# Fitting a minibinder to ribosome-binding factor A

Our target is bacterial ribosome-binding factor A: MALPRTLRLNELVKRKLSVIIQREYPITQMGLVTLSRVIVSKDLQHARVFFTALGGREKEQRALKRLRHDQPHLRYLLAHEIRLRYTPELIFAIDEELEEAIRVDSLIEKVCPHETP

We start from this 94-residue minibinder: QSPSHLELLVLLAAARASGDTEGAKYYKEQIKKKPSTKRLQKRVEALADEIDKIKSPNFLKKLYNAFEDLSDFLSSEKAQKALQKMKEEVEKQQ

In silico complex, binder last:
């Protein structure tokens, strides 16, 4: 039973973990947390989980701290959702690049609407 | 904490709007040095080049309005002062 290519594993973990986070954290407590990318290491020991959160920088940092604290529990729940021999350790990070890209694109669109397809 | 791409862009815009050539040069260099993906960097530098060439009152006004819409992400004292300076320059042009 061969696992899908690394890209398919990234998407599987992203989908399953997204559902787990939505169930475990009410929006009123942590804001809307959206997973943007998951990168599982080649040796399957670690999965880097990038996210954004609505509600400003303070809520985003609070979400990061809480997700990192709860990592063992979230990993346990993920293990029950996917059939892997090893469930990777979750390393949470804010997707700073995506957030900056979105803001810069918004700025370009407003001042130069026909220059960037 | 280092400034974001957005903060560097507003600092560049304020320097250009107020005729601060040395400040504009400095912030443009800081944009080039800031680490980012190749795709994001290309877009940020293209916008920085357009800001560096502010040629019309209409462009400055559009730029100010766009930054004002993003003011929640321009939280530093320096970035807020830059935004206020742009506002003053737009108002001078009426």
């Amino acid at each position: 039973m061969a696992l899908p290519r690394t890209l398919r594993l990234n998407e599987l973990v992203k989908r399953k973990l997204s559902v787990i986070i939505q169930r475990e954290y009410p929006i009123t407590q942590m804001g809307l947390v959206t997973l943007s990318r998951v990168i599982v290491s080649k040796d399957l020991q670690h999965a880097r989980v990038f996210f954004t959160a609505l509600g400003g920088r303070e809520k985003e940092q609070r979400a990061l701290k809480r997700l990192r604290h709860d990592q063992p529990h979230l990993r346990y729940l993920l293990a029950h959702e996917i059939r892997l021999r090893y469930t990777p350790e979750l390393i949470f990070a804010i997707d700073e690049e995506l957030e900056e890209a979105i803001r810069v694109d918004s700025l370009i669109e407003k001042v130069c609407p026909h220059e960037t397809p | 904490q280092s400034p974001s791409h957005l903060e560097l862009l507003v600092l560049l815009a304020a320097a250009r709007a107020s005729g601060d050539t040395e400040g504009a040069k400095y912030y443009k260099e800081q944009i080039k040095k800031k680490p980012s993906t190749k795709r994001l960097q290309k877009r940020v530098e293209a916008l920085a080049d357009e800001i560096d060439k502010i040629k019309s009152p209409n462009f400055l006004k559009k730029l100010y309005n766009a930054f004002e819409d993003l003011s929640d992400f321009l939280s530093s004292e320096k970035a807020q002062k830059a935004l206020q300076k742009m506002k003053e320059e737009v108002e001078k042009q009426q």

The site is mainly one helical stretch of the target, E97 to V111, where nonpolar V104, L107, I108 and V111 lie among charged residues. A second patch, around G56, R57 and E60, lies nearby. Every structure and outcome we look at is a computed prediction, with no experiment behind it.

## 1. F67L and D69S

Let's begin in binder helix 4, where F67 rests against the target's L107 and D69 forms a salt bridge with its K110. With F67L and D69S, the variant is predicted to bind about as well as the start, so we keep the original.

L67 still meets L107, and S69 hydrogen-bonds to K110. Both contacts survive in another form, which may explain the tie.

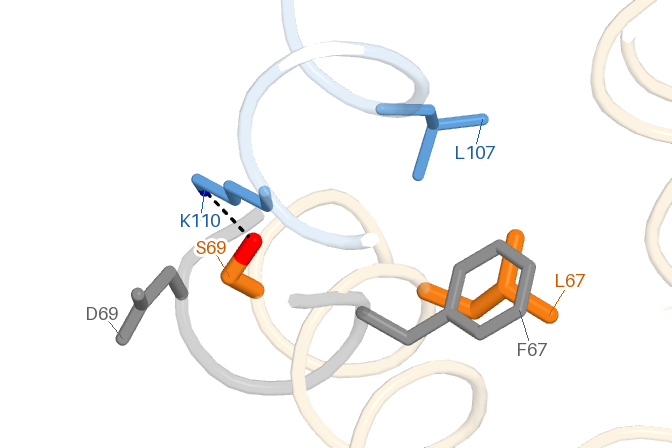
F67L and D69S beside target L107 and K110, with old side chains gray, new ones orange and target residues blue. Only one of the repeated predictions is pictured each time, with dashes for its possible hydrogen bonds; the text goes by what most predictions agree on, which may be fewer bonds.

## 2. A66L and L74Q

Binder A66 touches the target's K110, while loop residue L74 has no stable contact. We try A66L with L74Q. The pair is predicted to bind worse, and we drop it.

No reliable binding pose emerges. Leucine may crowd position 66, though L74Q could also be responsible.

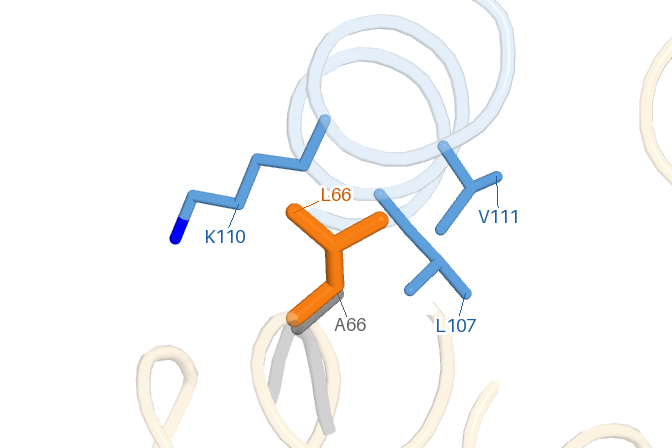
A66L overlaid on the earlier pose, near target L107, K110 and V111.

## 3. R43I and L63I

In binder helix 3, R43 pairs with the target's D105 and leans on I108; in helix 4, L63 meets target V111. R43I with L63I is predicted to bind worse and is set aside.

The pose is uncertain. Isoleucine cannot form arginine's salt bridge, and its branching suits helices less well than leucine's, so either substitution could hurt.

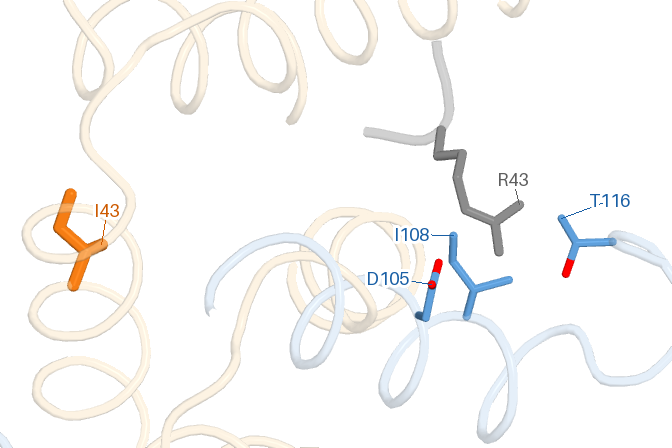
R43I overlaid on the earlier pose, with target D105, I108 and T116.

## 4. L70H and F73Y

Binder L70 contacts the target's L107, and F73 its R103. Now we make L70H and F73Y. This variant is predicted to bind better and becomes the best design so far.

H70 touches both R103 and L107. Y73 keeps R103, adds target G56 and R57, and hydrogen-bonds to R57's backbone. Reaching this second patch plausibly outweighs a lost hydrogen bond between binder H5 and target E100, but we cannot divide the credit between the substitutions.

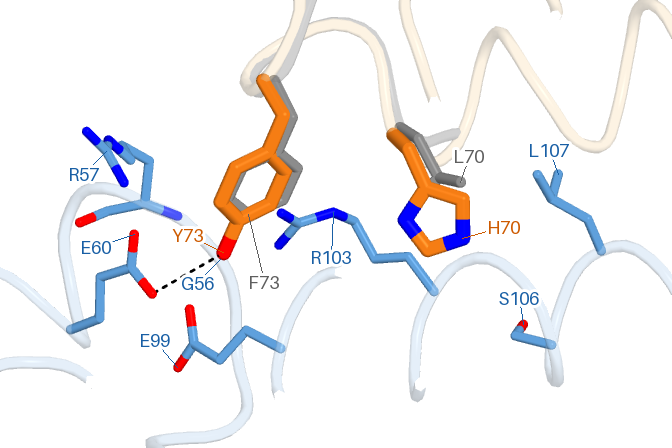
L70H and F73Y, with the old binder overlaid on the new pose, near target G56, R57, E60, R103 and L107.

## 5. S75D and K78A

Neither S75, in a binder loop, nor K78, in helix 5, holds a lasting contact with the target. With S75D and K78A, the design is predicted to bind better, and we carry both forward.

D75 forms a salt bridge with target R57, while A78 stays clear of the interface. The new charge pair is the likely reason, although removing a nearby positive charge may also help.

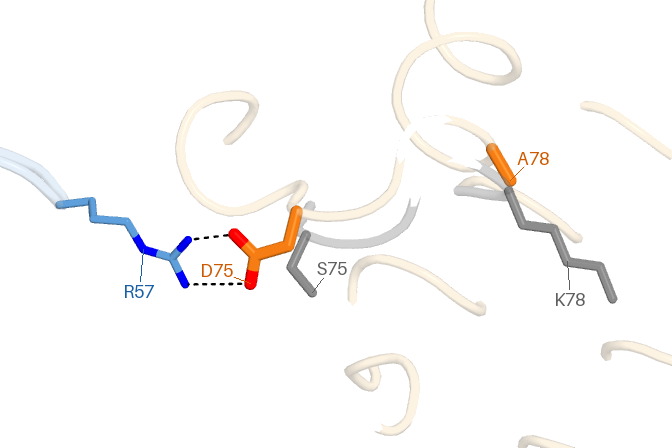
S75D and K78A, shown with target R57.

## 6. L40F and L47M

Back in binder helix 3, L40 sits against target E97, E100, A101 and V104, and L47 against L107 and I108. The substitutions are L40F and L47M. They are predicted to bind far worse, so both leucines stay.

M47 actually gains target V111 and C112. But F40 keeps only A101 and V104, and binder T37 loses its hold on target E97. Perhaps the larger ring pries that end of the interface open.

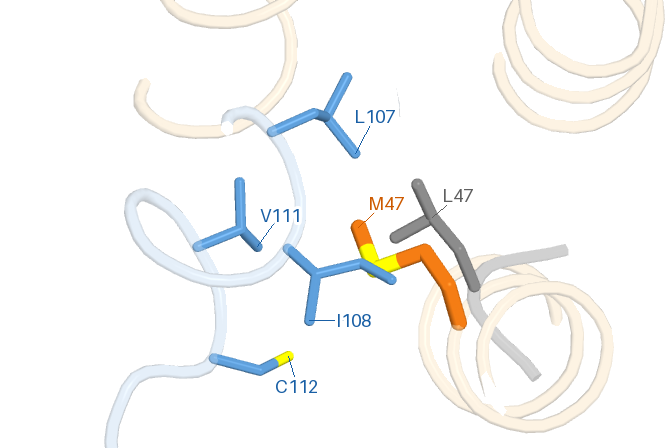
L47M beside target L107, I108, V111 and C112.

## 7. L9M and D72A

Binder L9, in helix 1, grazes target V104 and L107. D72, in helix 4, lies against target R57 and hydrogen-bonds to its backbone. Combining L9M and D72A gives a variant predicted to bind far worse, which we discard.

We get no dependable pose. Alanine removes an acidic, hydrogen-bonding group beside R57, a plausible cost, though methionine's part is unknown.

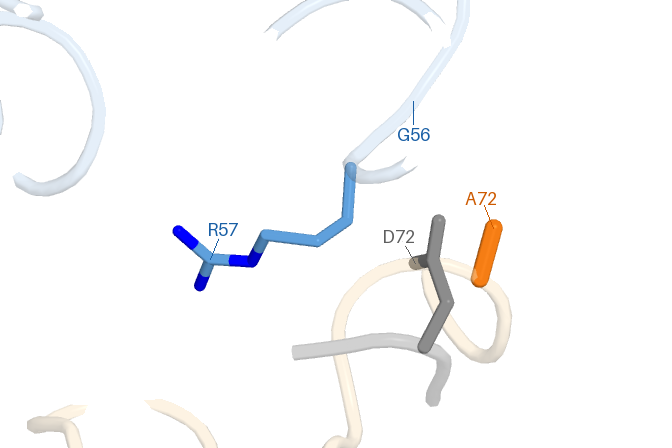
D72A next to target G56 and R57.

## 8. L9Q and L40Y

Here L9Q changes that light contact with target V104 and L107, and L40Y changes the binder leucine nestled among target E97, E100, A101 and V104. The result is predicted to bind far worse, and neither is kept.

The model cannot place the binder with confidence. A second aromatic at 40 suggests limited room, but glutamine also brings polarity to a greasy surface.

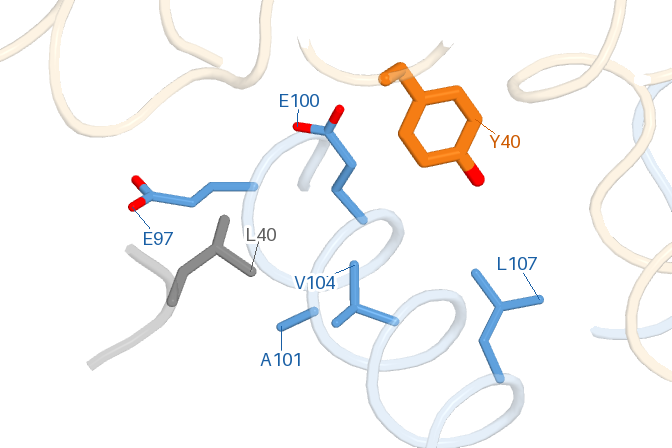
L40Y overlaid on the earlier pose, among target E97, E100, A101, V104 and L107.

## 9. H5L and Y73L

Binder H5 touches target E100 and hydrogen-bonds to it through its own backbone. Y73 spans target G56, R57 and R103. What about H5L with Y73L? The variant is predicted to bind far worse, and we leave it behind.

No clear pose is found. Leucine may lack the reach and flat face to bridge the two patches, though H5L clouds that reading.

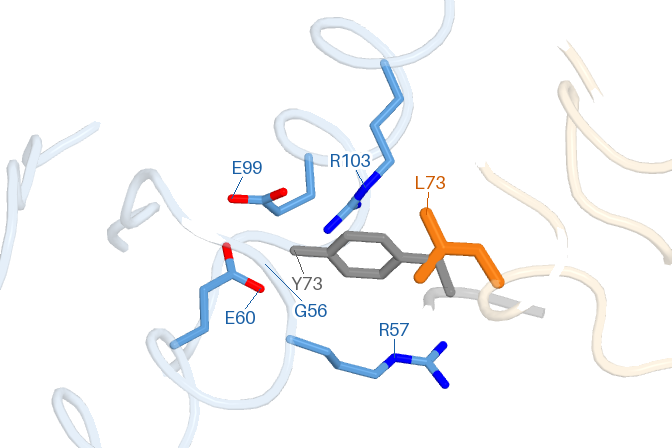
Y73L with target G56, R57, E60, E99 and R103.

## 10. L47Q and K62R

Binder L47 covers target L107 and I108, while K62 only brushes K110 and V111 on the target. We substitute L47Q and K62R. This combination is predicted to bind far worse and goes no further.

The pose is again unresolved. K62R preserves charge, so suspicion falls on placing a polar amide against two hydrocarbon side chains.

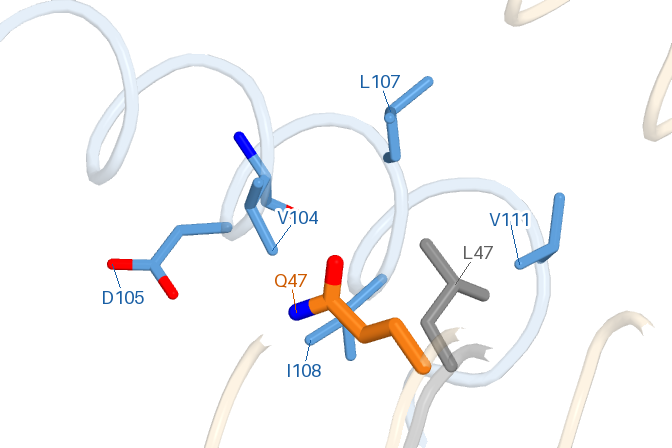
L47Q overlaid on the earlier pose, facing target V104, D105, L107, I108 and V111.

## 11. R43I and Y73L

R43I replaces the binder's partner for target D105 and I108, and Y73L replaces its ring at target G56, R57 and R103. Together they are predicted to bind far worse, so the best design so far stands.

There is no trustworthy pose. Each substitution has now fared badly with two different partners, suggesting that both original residues matter without isolating either.

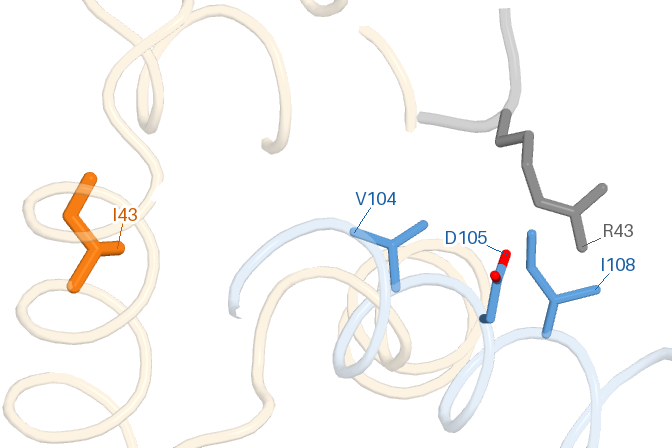
R43I overlaid on the earlier pose, near target V104, D105 and I108.

## 12. V44S and I54N

Binder V44 rests on target V104, and loop residue I54 makes no consistent contact. V44S and I54N turn both polar. The variant is predicted to bind better, and it becomes the best design so far.

S44 only skims V104, and N54 remains off the interface. The contacts do not explain this gain.

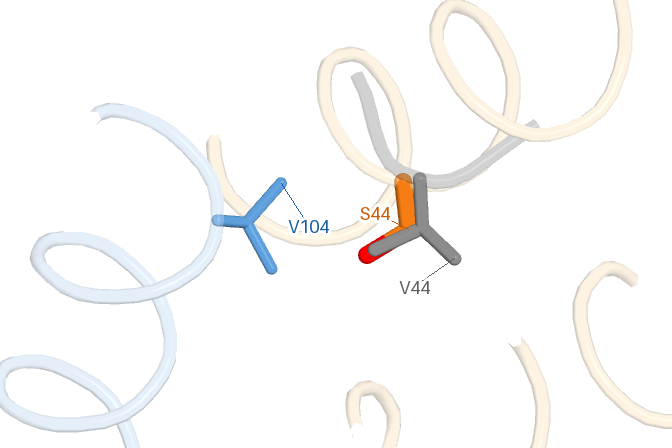
V44S beside target V104.

## 13. T37S and D72E

Binder T37 touches target E97 and bonds to it through its backbone; D72 hydrogen-bonds with target R57. With T37S and D72E, the design is predicted to bind about equally well, and we adopt neither.

S37 adds a hydrogen bond to E97. E72 trades R57 for target G56, which binder Y73 stops touching. Gains and losses may cancel, and D72's exact bonds appear dispensable with another acid in place.

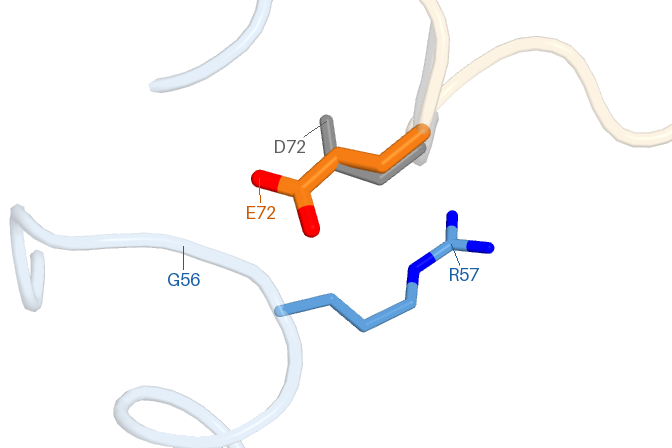
D72E near target G56 and R57.

## 14. L47Y and D72S

Next, L47Y alters the binder's contact with target L107 and I108, and D72S its contact with target R57. This pair is predicted to bind far worse and is rejected.

No convincing pose remains. Tyrosine may be too bulky at 47, and serine, like alanine earlier, removes the negative charge at 72. Either could account for it.

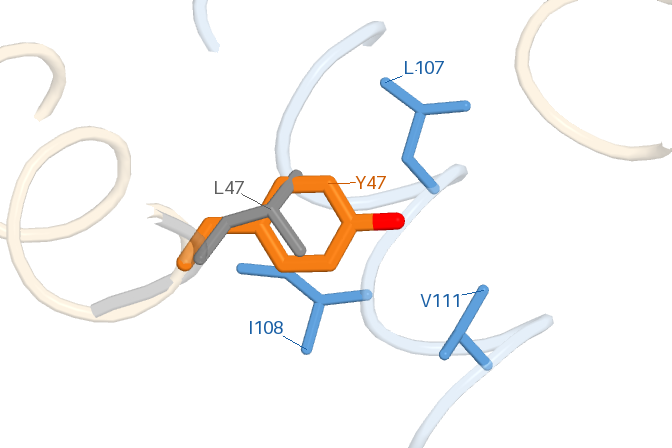
L47Y against target L107, I108 and V111.

## 15. R39Y and Y73F

Binder R39, in helix 3, forms a salt bridge with target D105. Y73 now contacts target G56, R57, E60 and R103, hydrogen-bonding to E60 and R57's backbone. R39Y with Y73F is predicted to bind much the same, so nothing changes.

Y39 hydrogen-bonds to D105 and touches target A101. F73 loses both hydrogen bonds but keeps all four neighbors. The ring seems to matter more than the hydroxyl, unless new contacts elsewhere mask a loss.

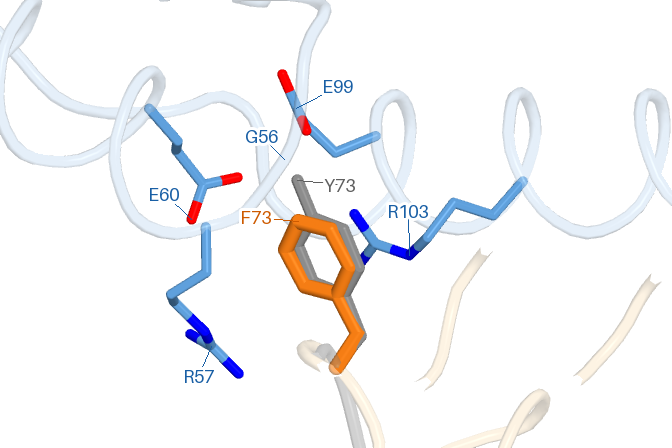
Y73F among target G56, R57, E60, E99 and R103.

## 16. E50I and A66G

Binder E50, in helix 3, touches target C112, and A66 sits against target K110. We make E50I and A66G. The variant is predicted to bind better, and we keep both.

I50 contacts target I108 as well as C112, while G66 just grazes L107 and K110. Isoleucine probably suits this nonpolar surface better than a charge does. Glycine might ease crowding too, and several other contacts shift, so the credit remains uncertain.

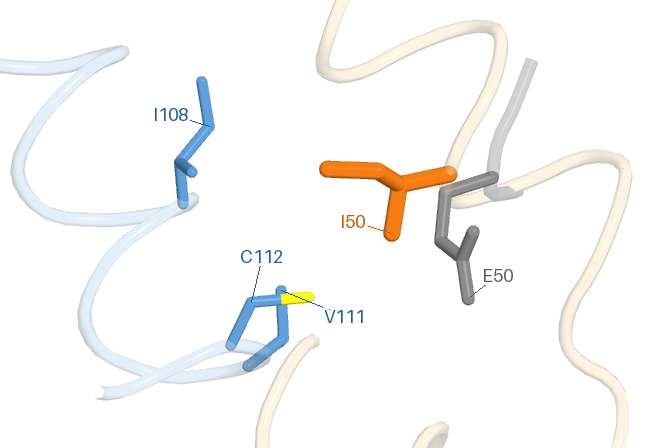
E50I beside target I108, V111 and C112.

## 17. L40R and R43H

Binder L40 lies against target E97, E100 and A101, and R43 pairs with target D105. L40R and R43H together are predicted to bind far worse, and we retain the originals.

The pose cannot be pinned down. Despite the nearby glutamates, arginine may be too large at 40, and the shorter, mostly neutral histidine would poorly replace the salt bridge.

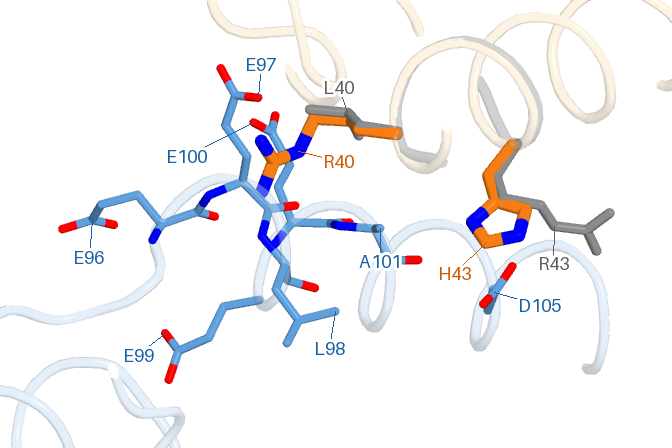
L40R and R43H overlaid on the earlier pose, along target E96 to A101 and D105.

## What this target wants

The best design overall comes from variant 16 and carries V44S, E50I, I54N, A66G, L70H, F73Y, S75D and K78A. It has a confidently modelled interface and is predicted to bind far better than the start: QSPSHLELLVLLAAARASGDTEGAKYYKEQIKKKPSTKRLQKRSEALADIIDKNKSPNFLKKLYNGFEDHSDYLDSEAAQKALQKMKEEVEKQQ

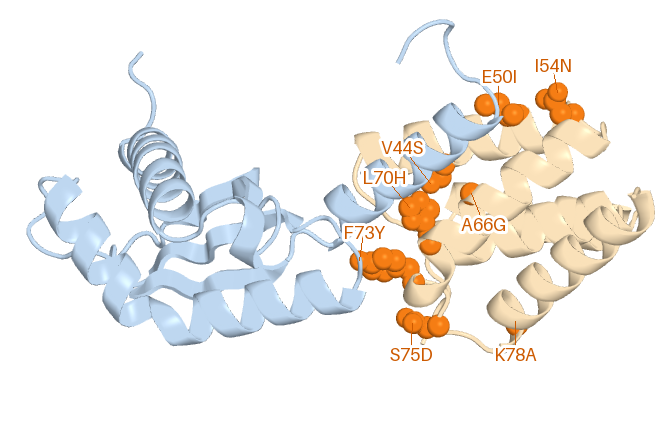
The final complex, with the target pale blue, the binder pale orange and side chains that differ from the start as orange spheres.

So what do the predictions favor? First, nonpolar cover along the target helix: binder leucines at 40 and 47, isoleucine at 50, and L9, F59, L63 and F67 against target V104, L107 and V111.

Second, polar partners around that strip. Binder R39 and R43 meet target D105, D69 meets K110, and H70 hydrogen-bonds to S106. The backbones of binder H5, L6 and T37 hold target E100 and E97.

Third, a grip on the patch around target R57, with an aromatic ring at binder position 73 and acids at 72 and 75.

The predictions argue against replacing L40, L47 or R43, enlarging position 66, or removing the acid at 72 or the ring at 73. Since every substitution came with a partner, these are patterns across variants, and no single residue's effect is established.